# Tuning a nanobody against a DUF2493 protein

A tryptophan, with its broad aromatic ring, sat on a strand of the target, a DUF2493 domain-containing protein from Chloracidobacterium sp. Helices and loops completed the site, which was faced by a 120-residue nanobody. All structures and outcomes here were predicted by a model, and none was tested in the laboratory.

Target sequence: MKMMISGSRTIDSYELLDTAVTESGWEPTEILSGGASGVDTLAEQYAEQHGLPVTVFRPNWALHKRGAGHRRNEEMVIACDVLVALWDGNSRGTAQAVEFARRQGKDVYVKVARP

Starting nanobody: QVQLQESGGGSVQAGGSLRLSCVASGSVSSSDDFDWYRQAPGKQRELVAGIFPDGAALYGDFVKGRFTISRDNAKNTVYLQMDSLKPEDTAVYYCAARRRVRGGPQETYWGHGTQVTVSS

A model of the two together, with the target as the first chain:
Amino acid sequence: MKMMISGSRTIDSYELLDTAVTESGWEPTEILSGGASGVDTLAEQYAEQHGLPVTVFRPNWALHKRGAGHRRNEEMVIACDVLVALWDGNSRGTAQAVEFARRQGKDVYVKVARP
Amino acid sequence: QVQLQESGGGSVQAGGSLRLSCVASGSVSSSDDFDWYRQAPGKQRELVAGIFPDGAALYGDFVKGRFTISRDNAKNTVYLQMDSLKPEDTAVYYCAARRRVRGGPQETYWGHGTQVTVSS
């Protein structure tokens, strides 16, 4: 089971990420990370602590310019089996990833953490 | 196991407002997610709005603050307030419920749809 973990830049709590994965009830066998700071870094940390492989999807700024982050997230959604999203209730990037995942028929768990 | 009954669609002139309702029955829970989708002829179905158990909401980019999703858990009802309607909002609007099963695949239930027509 490939688990994409994504989230708002305002979220920096490893405990929140760990809680969200536990609450999902999914048992990942691989973590997909966007390679950025914030939740992406925490996702890689989660994989390390649980002995899971991680695949990092980096934006292609040369090809996609301003849309590189959005395009990278779409690639991750297509590759994943499930999405665990940590969302501050406001960030557009996380909301767009969730929206795309739902449209692709992926199972999504959203942990909302308001600042 | 979940039944969704939509209402509130109809015809309105551009700039007008409509309020859609979706009443859920059966095995629904306050922990379920609810969404509104829309589909115009010849186009793909697209997410309009979603609402989570704690009331946080997300919106499709085309909404641009014109629509508001809300829920009344006591009535198992989800609303979509649509203001400043434009002709491009003309579509069939569907309510969806996403029932979470911990550790399992998410179950999605669809309403029958309600037509919204916005004339210029």

Residues are numbered sequentially along each chain, without an antibody numbering scheme. At the start, the binder's CDR2 lay against that tryptophan, W87, while CDR1 met the target's R102 and CDR3 followed the target's T22 to W26 and D107 to Y109. Each design was made from the current lead and compared with it.

## Design 1: R100H

From what the model said, R100H in CDR3 likely enhanced binding. The arginine had hydrogen-bonded to the target's backbone at E23 and S24 and packed against S24 and Y109. Histidine gave up the E23 bond, kept the rest and added packing against W26, while the binder's F52 gained contact with target V112. A flat ring probably suited this aromatic neighbourhood. This design became the current lead.

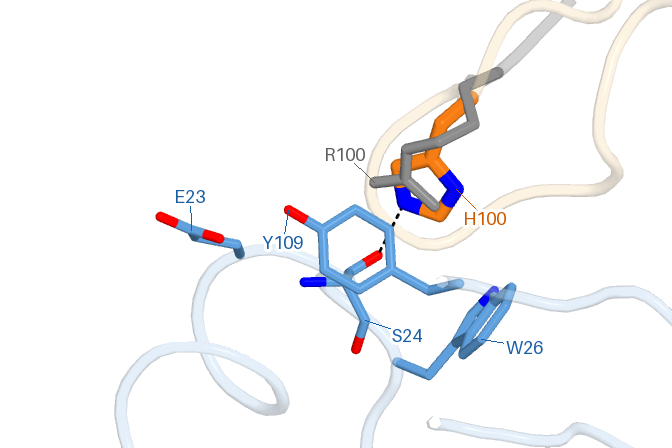
R100H beside target E23, S24, W26 and Y109, with the old side chain gray, the new one orange and target residues blue. These views use one predicted model apiece and draw its polar contacts as dashes; some don't hold up in repeat predictions, and the text doesn't count them.

## Design 2: R102H

With R102H in the binder's CDR3, the nanobody was predicted to associate about as readily as the current lead. A hydrogen bond moved from the backbone of target T22 to that of E23, and packing against G25 remained. The exchange looked like an even trade, and the edit was not kept.

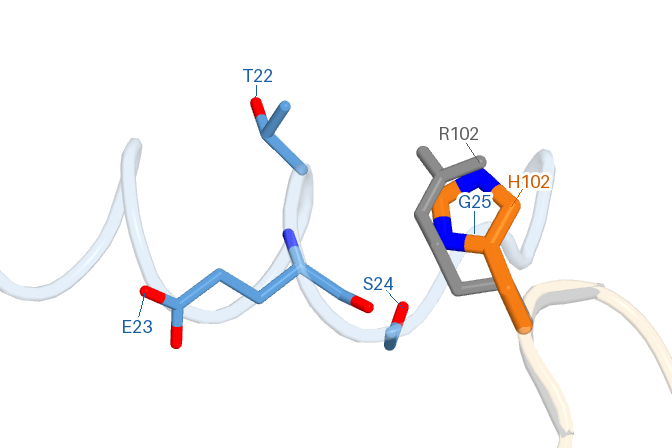
The binder's R102H beside target T22, E23, S24 and G25.

## Design 3: F52D, G55A and R102F

The variant carrying F52D, G55A and R102F was expected to lose much of its affinity. It could not be placed confidently on the target. In CDR2, F52 had packed against target W87, R102, V110 and V112, and G55 had grazed R114. In CDR3, phenylalanine could not supply the side-chain hydrogen bond of an arginine. A charge on the largely nonpolar patch beneath F52 was a plausible cause, but the edits were not separated.

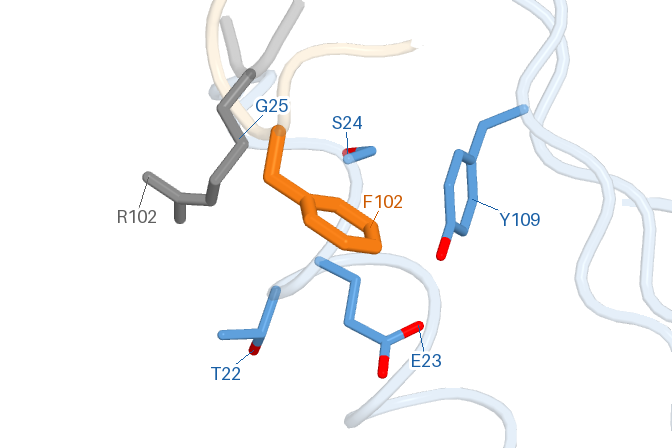
The binder's R102F, laid onto the earlier pose, near target T22, E23, S24, G25 and Y109.

## Design 4: H100S

For H100S, the direction of predicted binding was steeply downward. Histidine had bonded to target S24 and packed against S24, W26 and Y109, whereas serine only brushed Y109. The binder's G103 also lost its backbone bond to S24. Serine was probably too small for a space that both arginine and histidine could reach across.

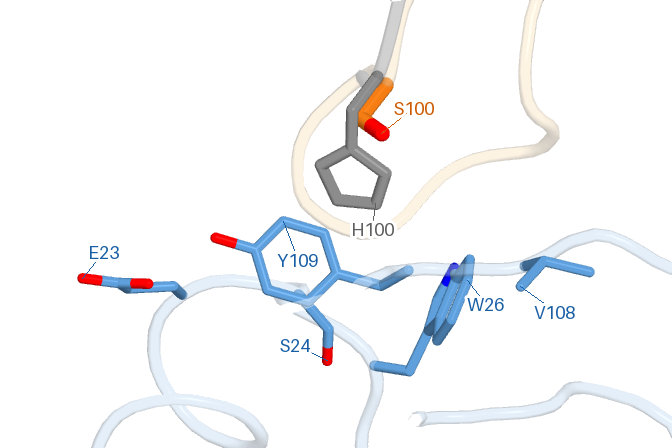
H100S beside target E23, S24, W26, V108 and Y109.

## Design 5: F52D, A57V and R98Y

According to the model, F52D, A57V and R98Y together likely weakened binding greatly. No reliable pose emerged. Besides replacing the ring at binder position 52, the edits enlarged A57, which had skimmed target W87, and removed R98, which had lain against target R102. Sharing F52D with design 3 made that edit a suspect, without isolating it.

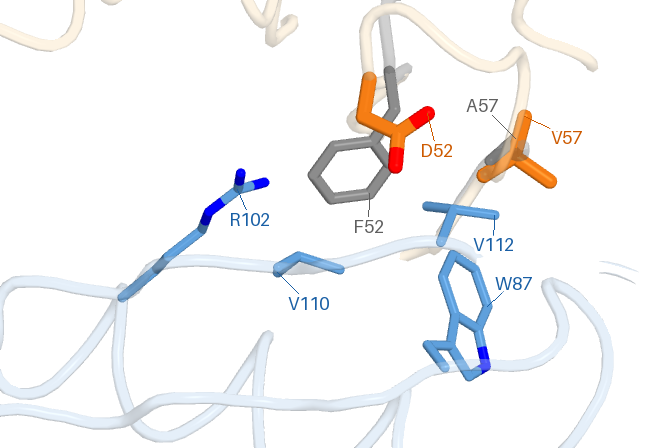
F52D and A57V, laid onto the earlier pose, near target W87, R102, V110 and V112.

## Design 6: Y59F

The Y59F variant was predicted to bind about as readily as the current lead. This CDR2 tyrosine had only grazed target E99, and phenylalanine made no lasting contact. The hydroxyl apparently contributed little, and the lead stayed unchanged.

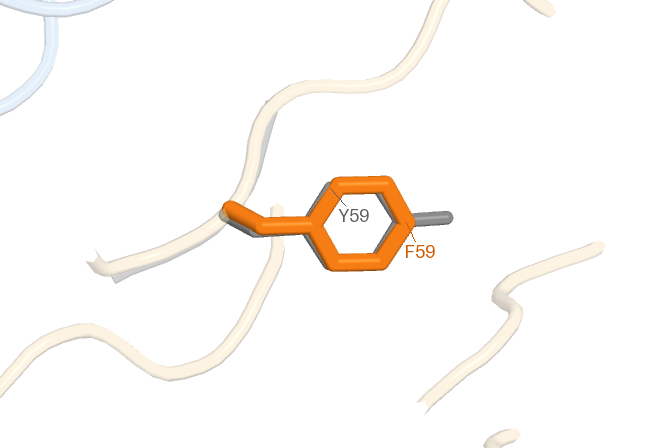
Y59F, with no target residue close enough to be drawn.

## Design 7: L58K, G104E and P105Y

Combining L58K, G104E and P105Y was expected to cost a great deal of affinity. The model found no dependable pose. L58 had packed against target V98, the backbone of G104 had bonded to W26, and P105 had lightly touched D107. A charge against a nonpolar surface or a reshaped CDR3 could each have been responsible.

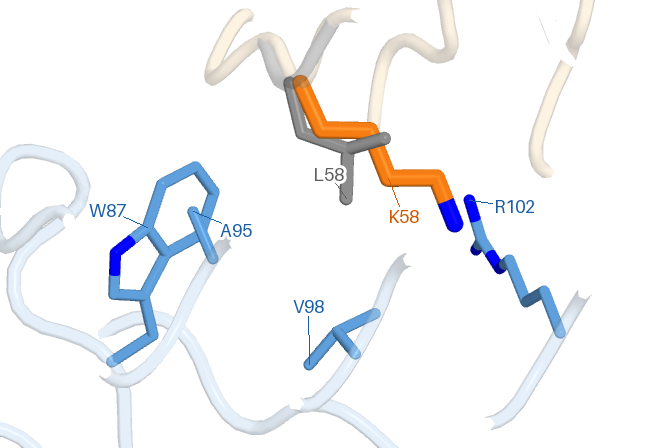
L58K, laid onto the earlier pose, near target W87, A95, V98 and R102.

## Design 8: D33E, D35N and Q106N

With D33E, D35N and Q106N, computed binding moved upward. In CDR1, E33 kept the salt bridge to target R102, while the neutral N35 gave up its own and hardly touched that arginine. In CDR3, N106 preserved the contacts with target D107 and V108. The binder's A56 also lost its packing against V112. These contacts did not explain the gain, and no single edit could be credited. All three entered the current lead.

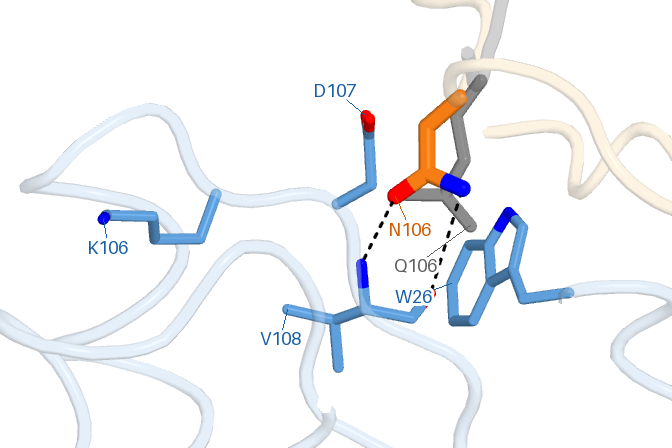
Q106N beside target W26, K106, D107 and V108.

## Design 9: G103D

The model suggested that G103D sharply diminished binding. This CDR3 glycine had made a backbone-to-backbone hydrogen bond with target S24. Aspartate held no steady contact, and the neighbouring G104 lost its bond to target W26. Having no side chain, glycine may have allowed a bend or close approach that aspartate could not.

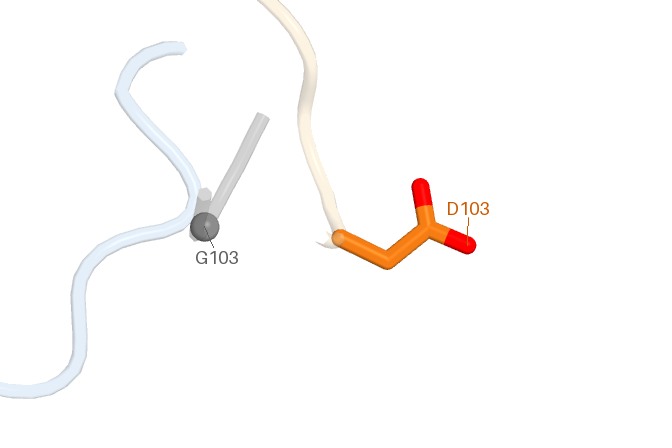
G103D, with the old binder laid onto the new pose and no target residue close enough to be drawn.

## Design 10: R99E, G104R and N106Q

The variant with R99E, G104R and N106Q was predicted to associate far less readily than the current lead. Binder position 99 had no steady contact before or after, and Q106 matched the contacts of N106. The visible loss was at 104, where a backbone bond to target W26 gave way to a glancing touch. That pointed to the glycine, although the other edits could have contributed.

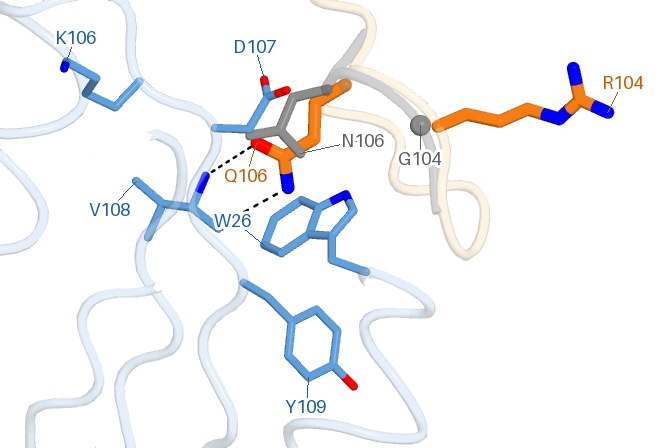
N106Q and G104R beside target W26, K106, D107, V108 and Y109.

## Design 11: G55K

The G55K variant was expected to keep roughly the affinity of the current lead. Like the glycine, lysine only skimmed target R114, so the like charges probably had little chance to clash. The binder's L58 picked up packing against target A95 without a clear benefit, and the edit was not kept.

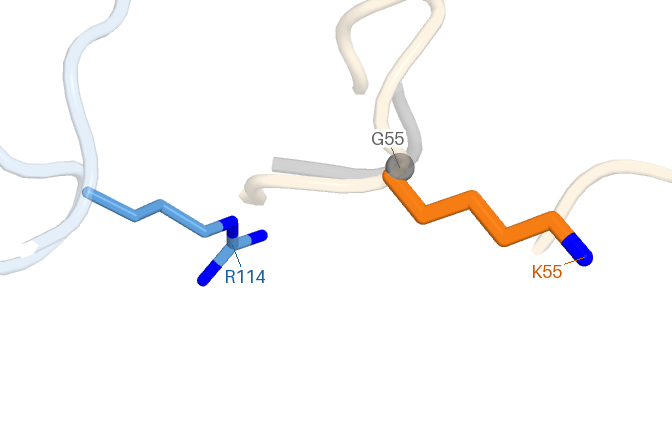
G55K beside target R114.

## Design 12: L58M

For L58M in CDR2, the predicted direction of binding was upward. In the current lead, leucine had packed against target W87, and methionine reached both W87 and A95. Its longer, flexible side chain probably fitted this nonpolar surface better, since A95 contact had brought no clear gain in design 11. This design became the current lead.

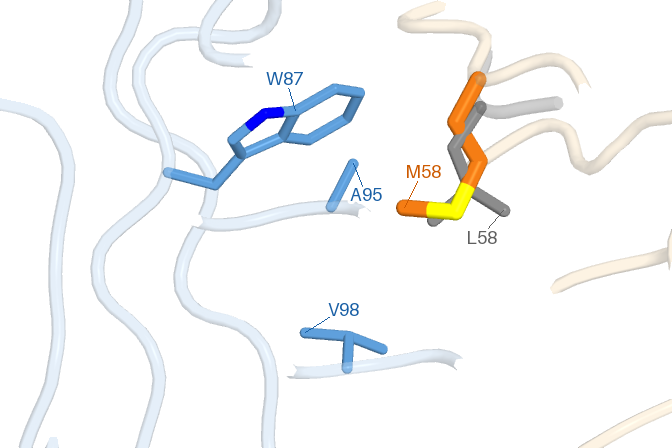
L58M beside target W87, A95 and V98.

## Design 13: F52Y

By the model's account, F52Y likely reduced binding substantially. Tyrosine kept the packing against target W87, V110 and V112 and even added a hydrogen bond to target R102, but the binder's A56 lost contact with W87. Accommodating the hydroxyl may have shifted CDR2 or buried a polar group at a cost the new bond did not repay.

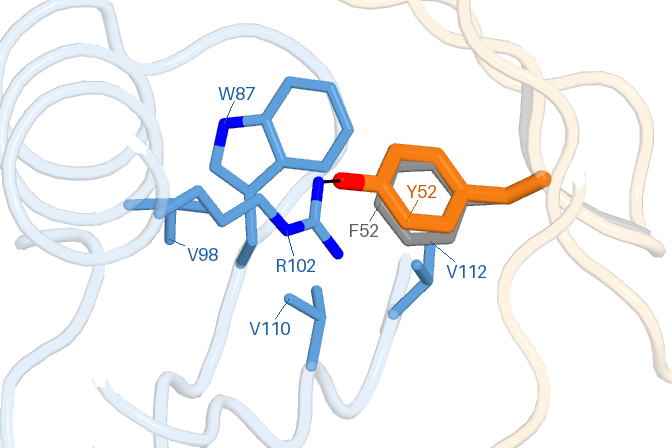
F52Y beside target W87, V98, R102, V110 and V112.

## Design 14: E33M

The E33M variant was predicted to bind much less readily than the current lead. Glutamate had formed a salt bridge with target R102, and with methionine the pose became uncertain. The two side chains are similar in size, so charge was the likely issue. With N35 already neutral, this edit removed the remaining acidic partner of that arginine.

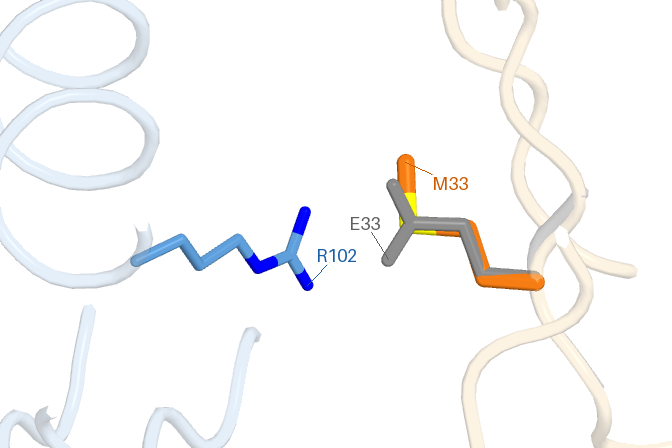
E33M, laid onto the earlier pose, near target R102.

## Design 15: G103I

The G103I variant was expected to suffer a large loss of affinity. As with aspartate, the backbone bonds from binder 103 to target S24 and from G104 to W26 both disappeared. An acidic and a hydrophobic replacement thus behaved alike, suggesting that the loop needed glycine's small size or flexibility.

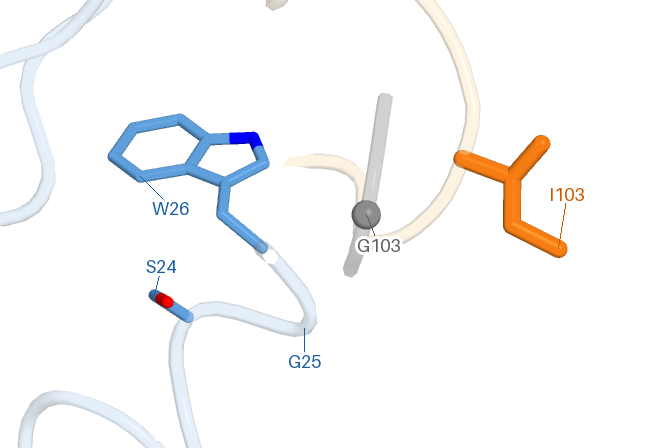
G103I beside target S24, G25 and W26.

## Design 16: R98Y

With R98Y in CDR3, computed binding went downward. The arginine had packed against target R102 despite their shared positive charge. Tyrosine removed that apparent repulsion but scarcely touched R102, and the binder's A56 lost its packing against W87. The contact between the arginines may have been worth more than it cost.

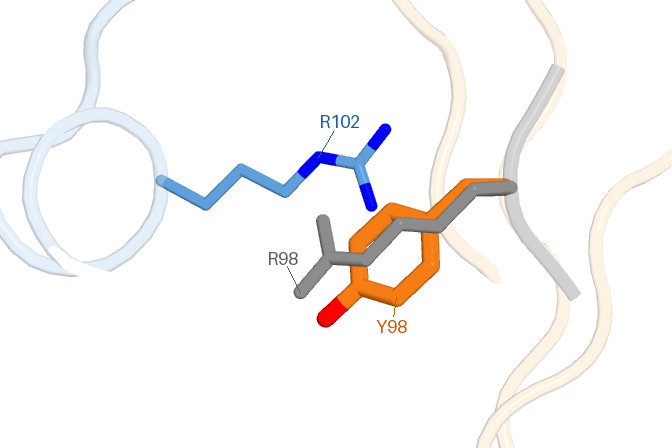
R98Y beside target R102.

## Design 17: R98T

From what the model said, R98T likely diminished binding. Threonine also made only slight contact with target R102, and new packing between the binder's M58 and target V98 did not compensate. With both a large and a small neutral residue faring worse, arginine's reach and packing seemed useful here.

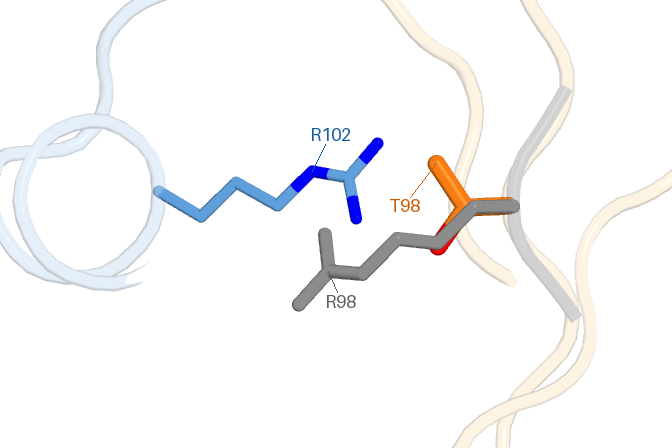
R98T beside target R102.

## The resulting nanobody

The best overall was design 12, which carried D33E, D35N, L58M, R100H and Q106N. It was predicted to bind far better than the starting nanobody, with a confidently modelled interface.

Final nanobody: QVQLQESGGGSVQAGGSLRLSCVASGSVSSSDEFNWYRQAPGKQRELVAGIFPDGAAMYGDFVKGRFTISRDNAKNTVYLQMDSLKPEDTAVYYCAARRHVRGGPNETYWGHGTQVTVSS

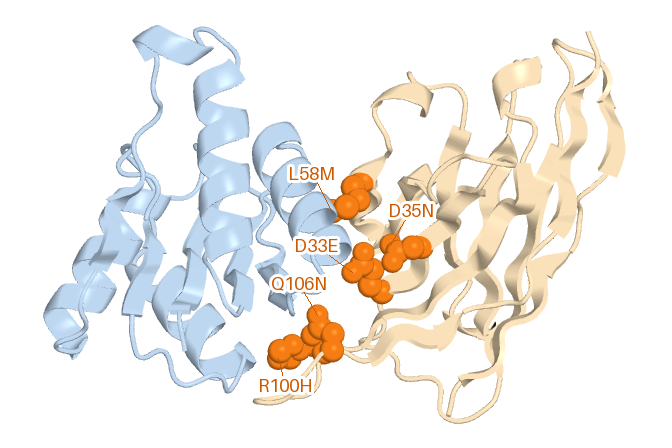
The whole final complex, with the target pale blue, the binder pale orange and the side chains that differ from the start as orange spheres.

## What the target wanted from a binder

The predictions favored nonpolar CDR2 side chains around target W87: phenylalanine at binder position 52, also covering V110 and V112, and methionine at 58, reaching A95. At target R102, they favored an acid at binder position 33 and arginine at 98. In CDR3, they favored histidine at 100 against target W26 and Y109, followed by glycine at 103 and, less certainly, 104, whose backbones bonded to S24 and W26.

Further contacts in the final model came from the binder's N106 with target D107 and V108, D54 with R114, and framework residues with R92, Q96, E99 and R103, though none was tested in isolation. Binder positions 55, 59 and 102 each tolerated a substitution without predicted gain.

The predictions argued against adding a hydroxyl at binder position 52, removing the charge at 33, shrinking 100 to serine, giving 103 a side chain, or replacing R98 merely because it faced another arginine.